The starting design was a nanobody that sat on a helical stretch and an adjoining loop of its target, a MarR-type helix-turn-helix domain protein. The structures were all modeled, so every effect on binding described here is a prediction and not a measurement.

Target: MDLFELEKALEAFATINPTGMPLHHVQVFIFICQNEGCTYAEIEEALNLTNSTVSRTINALGETHRKGYKGHELLEVRPDPEEGRRFTVWLKSKGKSLKRQLDKI

Starting nanobody: QVQLVESGGGLVQAGDSLRLSCAASGRTDRIFEMGWFRQAPGKERERVASIRLINGSEDYADSVKGRFTISRDNAKRTLYLQMNTLKPEDTAVYYCAAKRSIFNYYWGQGTQVTVSS

This is the structural model for those sequences.
Amino acid sequence: MDLFELEKALEAFATINPTGMPLHHVQVFIFICQNEGCTYAEIEEALNLTNSTVSRTINALGETHRKGYKGHELLEVRPDPEEGRRFTVWLKSKGKSLKRQLDKI
Amino acid sequence: QVQLVESGGGLVQAGDSLRLSCAASGRTDRIFEMGWFRQAPGKERERVASIRLINGSEDYADSVKGRFTISRDNAKRTLYLQMNTLKPEDTAVYYCAAKRSIFNYYWGQGTQVTVSS
């Protein structure tokens, strides 16, 4: 991958959050793209992030926050069918579109 | 700490098949990716195939697409590489690899595959 390709990928993320997207938001999104259906604990361990950081990141990249702050609508969570108190993380249609855009670079 | 032990390598003729195995032990919980790499003498180690353990997604190097298949057993402690239509260019030491974080790999000792024409 050359720097032109990297710049295009970064621009795609900048379009989602023009005021600045933290690097760990990008890392979490990419991990989910590659590992759809992962749990919060799997993200925490794979990326060396705290539970609170992962939770806040999923909220920011996902649906509207509990307090009414709008998320980026890239992700959704589903109950884990194997363990009912655990959640799994998936791409919404906007997230799938972003993944396809990144795959074409 | 993860321990990986490869087996199934050997000397074969061009066109033959081989199946490599990798037994994983130790802290195998939270492994999210496993794969096979290979290194020929004087060359850089290269990725051959990988599988995402969370969703089963597979990825292959272009040089092996259609000939090699990665898989794992139901216990999720053994990784396989089915290598069909082997070529002399496939001659290398094959390494099993596993990831518990994006920052590093755990490696096996390697198994030699030699394909004579």

Numbering runs sequentially along each chain, not by an antibody scheme. In CDR1, the binder's R30 formed a salt bridge with target E45, and F32 rested on target F31 and A46. In CDR2, R52 lay against target Q34, and I54 against target N35, C38 and E42. In CDR3, R100 made another salt bridge with E45, I102 shared a backbone hydrogen bond with A46, and both I102 and F103 leaned on target L47.

The first design, R30G/F32V, was a much poorer predicted binder than the start. It removed a salt bridge to target E45 and shrank the aromatic side chain covering target F31 and A46. No reliable pose emerged, and this design alone could not apportion the damage.

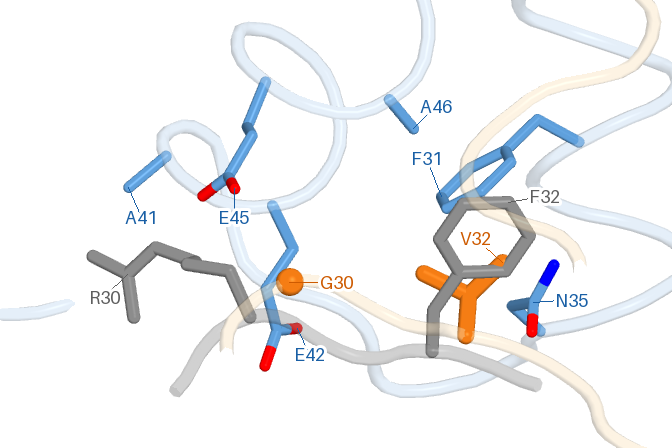
R30G/F32V near target F31, E45 and A46, with old side chains in gray, new ones in orange and target residues in blue. Only one of the repeated predictions is pictured each time, with dashes for its possible hydrogen bonds; the text counts only contacts that most of the models share.

S101A, in CDR3, had a negative predicted effect. The serine had only grazed target A46, and the alanine grazed E45 and A46, so the contacts offered little explanation. The start remained the incumbent, the best design so far.

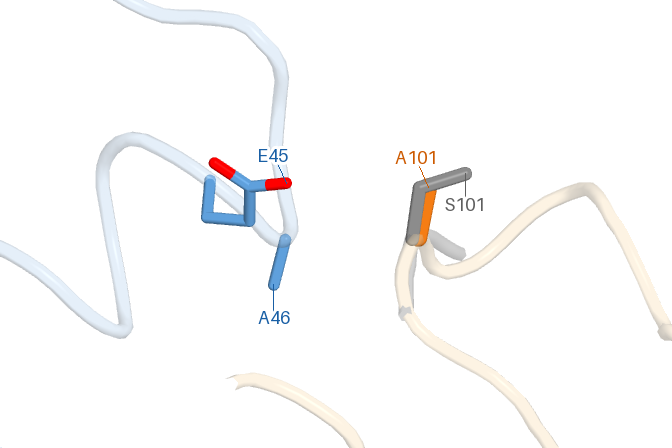
S101A beside target E45 and A46.

R30G alone gave a better predicted binder and became the incumbent. Glycine gave up the salt bridge and hardly reached target E45, but the binder's I54 gained contact with target F31, and I102 with target Q27. The loops may have settled differently without the long side chain. The result also pointed to F32V as the likely problem in the first design.

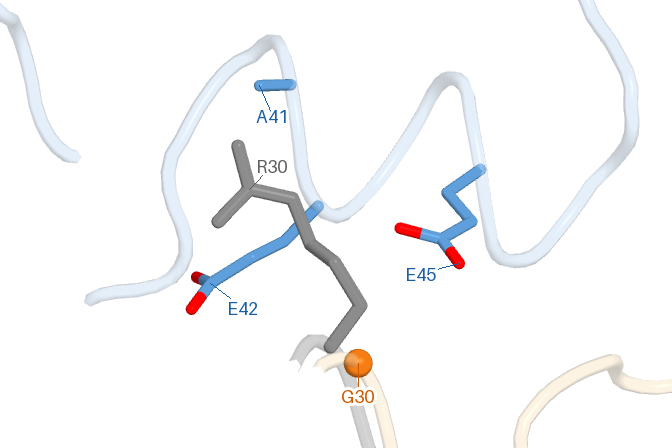
R30G near target A41, E42 and E45.

With R52F the predicted effect was positive, and the mutation was carried forward alongside G30. Phenylalanine lay against target Q34, as arginine had, while the binder's N55 gained a hydrogen bond to the Q34 backbone. A flat, uncharged ring may suit this neutral glutamine better than a flexible cation, and may have helped position CDR2.

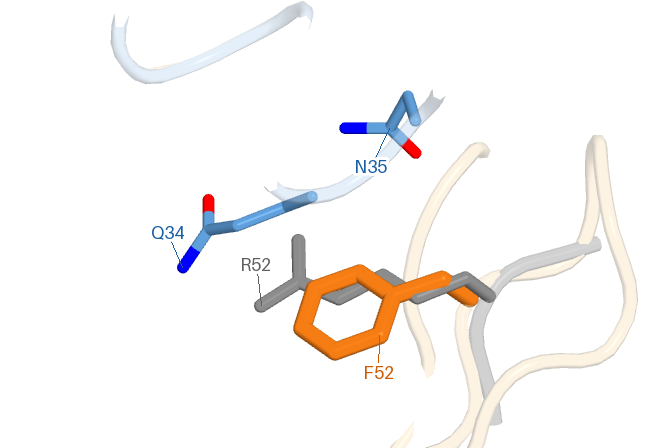
R52F beside target Q34 and N35.

D29G/S101A was a poorer predicted binder than this incumbent. The binder's D29 had been close to the like-charged target E45, and glycine made no consistent contact. A101 still only brushed target A46, and the hydrogen bond from N55 to target Q34 disappeared. Any relief of charge repulsion evidently failed to offset the costs.

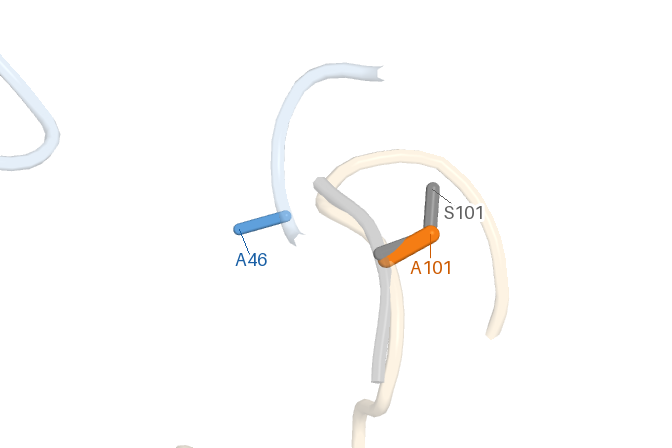
S101A, from the D29G/S101A design, beside target A46.

G30R/I102M left predicted binding about level, so the incumbent stayed. R30 recovered its salt bridge with target E45, and the binder's F52 picked up target N35. Methionine kept the backbone bond to A46 and the contact with L47 but lost Q27. Gains and losses may have canceled.

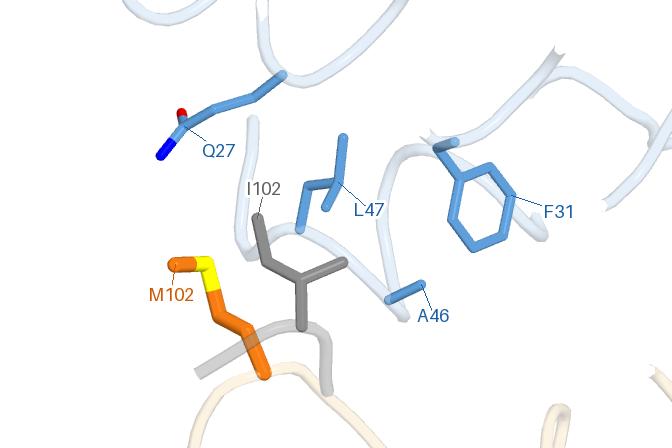
I102M, from the G30R/I102M design, among target Q27, F31, A46 and L47.

By itself, I102M was probably a poorer predicted binder. The backbone hydrogen bond to target A46 survived, as it needs no particular side chain, but packing against both Q27 and L47 was gone. Flexible, unbranched methionine may fill this spot less snugly than isoleucine.

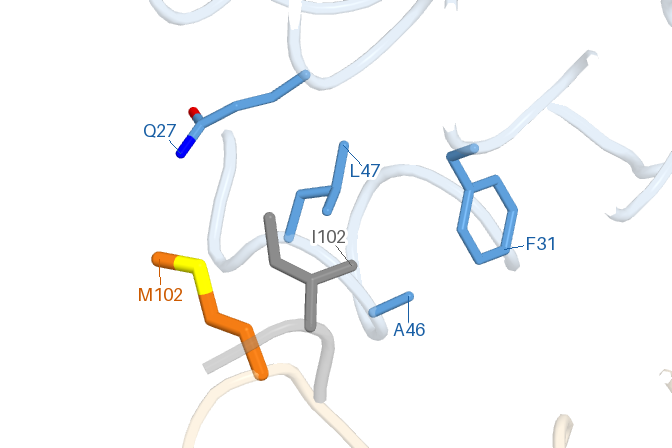
I102M among target Q27, F31, A46 and L47.

For D29G/G30R the predicted effect was roughly neutral, and neither mutation was kept. G29 had no lasting contact, while R30 lay across target E42 and E45, this time forming its salt bridge with E42. The binder's F32 also reached both glutamates, and F52 reached target N35. A busier interface did not translate into better predicted binding.

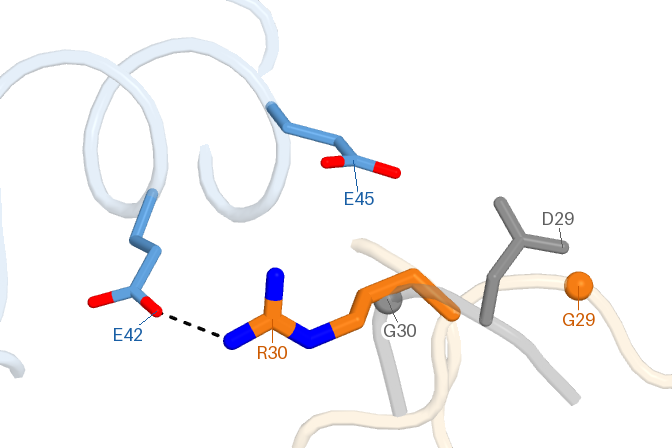
D29G/G30R near target E42 and E45.

R100K/I102L had a negative predicted effect. Leucine preserved the isoleucine's contacts with target Q27, A46 and L47, whereas lysine lost the salt bridge to E45 and only skimmed E45 and A46. That made R100K the likelier cause, though it was not isolated. Lysine keeps the charge, but it is shorter and lacks the guanidinium group that can grip a carboxylate with paired hydrogen bonds.

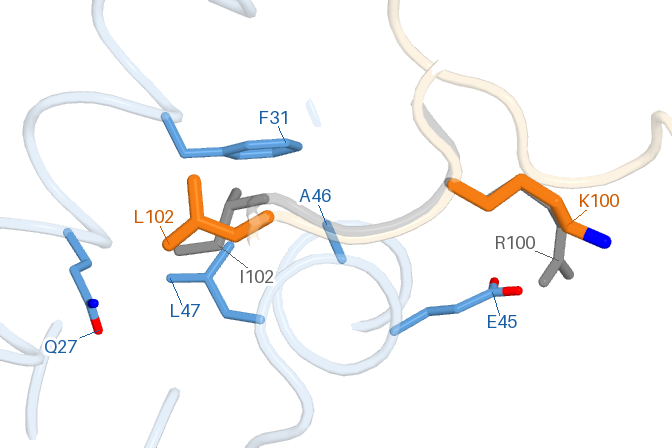
R100K/I102L with target Q27, F31, E45, A46 and L47.

I54S produced a much poorer predicted binder. The isoleucine had nestled against target N35, C38 and E42, where the loop meets a helix, and with serine the nanobody had no dependable placement. A small polar group presumably could not replace that nonpolar bulk.

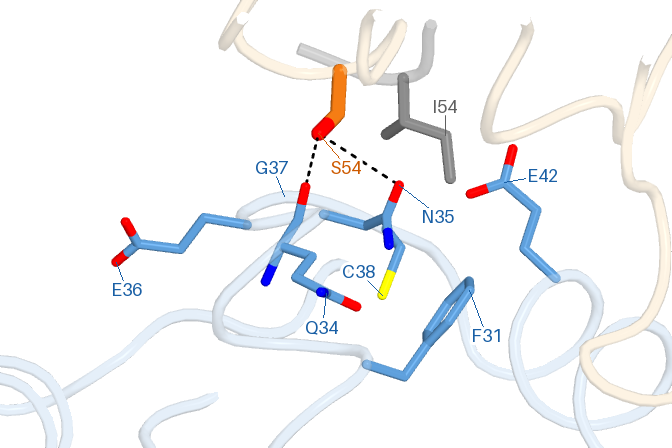
I54S near target N35, C38, E42 and their neighbors.

The predicted effect of D29G alone was negative. It removed the negative charge near target E45, but the hydrogen bond to the target's Q34 backbone passed from the binder's N55 to S57. Both this design and D29G/S101A lost the N55 bond, so D29 may help shape the loops indirectly. Since D29G/G30R had come out level, arginine seemed to compensate in that background.

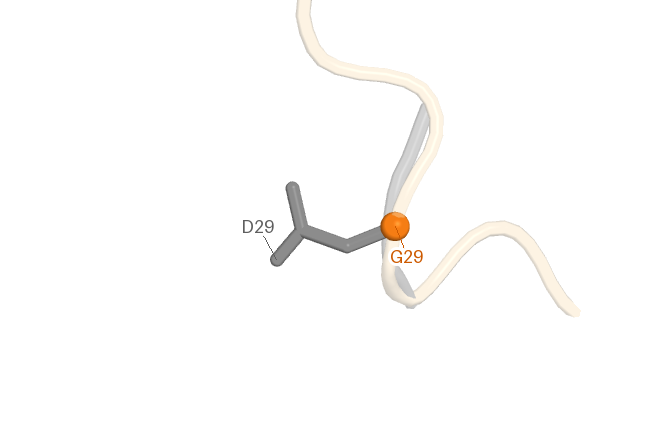
D29G, with no target residue near enough to be drawn.

G30Y/F103A was a better predicted binder and took over as the incumbent, retaining F52. Where glycine had scarcely touched target E45, tyrosine spread across A41, E42 and E45, and the binder's I54 added target G37. A103 gave up the phenylalanine's contact with L47. An aromatic ring can lie on an alanine and the aliphatic stems of glutamates, which makes Y30 a plausible source of the gain, but neither mutation was tested separately.

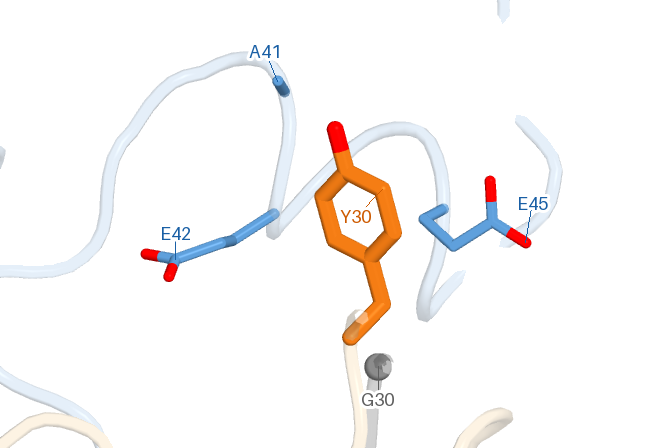
G30Y, from the G30Y/F103A design, against target A41, E42 and E45.

Against the new incumbent, F32Y/I102V was a poorer predicted binder. Tyrosine still covered target F31 and A46. Valine kept the backbone bond to A46 and the contact with L47 but, being a carbon shorter, no longer reached Q27. Either that loss or a hydroxyl added beside a nonpolar patch could have been responsible.

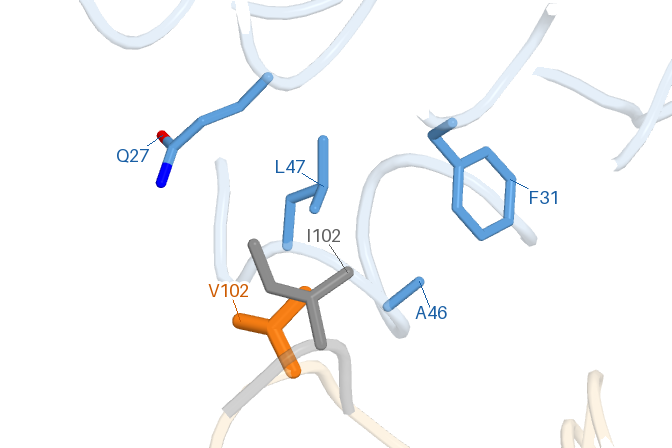
I102V, from the F32Y/I102V design, among target Q27, F31, A46 and L47.

R100M had a strongly negative predicted effect. Methionine is long but uncharged, and the salt bridge to target E45 gave way to faint contact with E45 and A46. The binder's Y30 also lost target A41 and E42, while I54 traded target G37 for F31. The arginine therefore seemed to hold the wider interface in position.

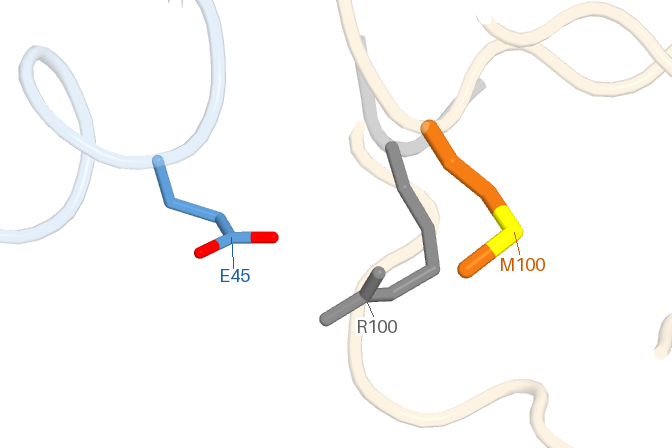
R100M beside target E45.

F52R/R100K was a much poorer predicted binder. R52 still lay on target Q34, but lysine again failed to form the salt bridge with E45. The binder's I54 swapped target G37 for F31, and I102 lost target Q27. Both mutations may have contributed, since one reversed an earlier gain and the other weakened the link to E45.

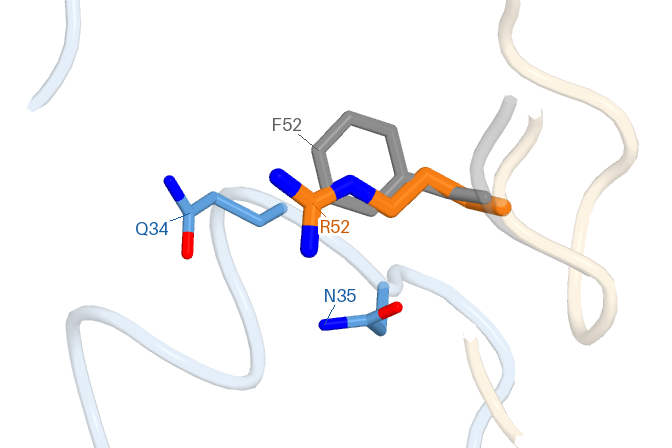
F52R, from the F52R/R100K design, beside target Q34 and N35.

For I54K/S101R the predicted effect was strongly negative, and no trustworthy pose was found. Lysine put a charge where isoleucine had fitted against target N35, G37, C38 and E42, and arginine added bulk where serine had just brushed A46. The I54S result made position 54 a suspect, although R101 could also have interfered.

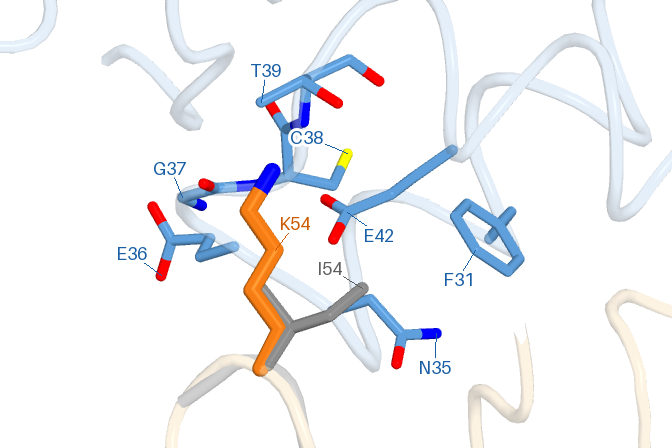
I54K laid onto the incumbent's pose, near target N35, G37, C38, E42 and their neighbors.

The best design overall was thus R30Y/R52F/F103A relative to the start. It was a much better predicted binder than the original nanobody, with a confidently modeled interface in which the binder's N55 lay against target N35 and hydrogen bonded to the backbone of Q34 and E36.

Final nanobody: QVQLVESGGGLVQAGDSLRLSCAASGRTDYIFEMGWFRQAPGKERERVASIFLINGSEDYADSVKGRFTISRDNAKRTLYLQMNTLKPEDTAVYYCAAKRSIANYYWGQGTQVTVSS

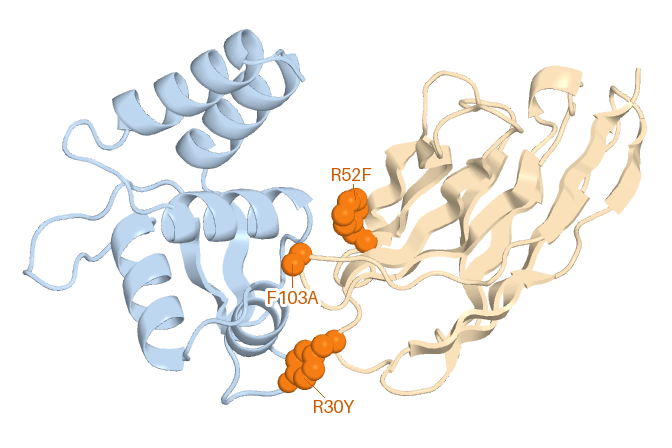
The final complex, with the target in pale blue, the binder in pale orange and the side chains that differ from the start as orange spheres.

For this target, the predictions favored one well-placed salt bridge surrounded by close packing. On the binder, that meant arginine at 100 for target E45, isoleucine at 54 against the N35 to C38 loop and E42, and phenylalanine at 32 over F31 and A46. Phenylalanine at 52 suited target Q34, with N55 bonding to the backbone there. Isoleucine at 102 spanned target Q27 and L47 while its backbone bonded to A46. Tyrosine at 30, over target A41, E42 and E45, was favored in combination with alanine at 103.

The predictions argued against lysine or methionine at 100, small polar or charged residues at 54, and probably valine at 32 or methionine at 102. They also favored leaving D29 and S101 in place, little as those touched the target. Acidic though this site is, adding positive charge was no dependable route to better predicted binding.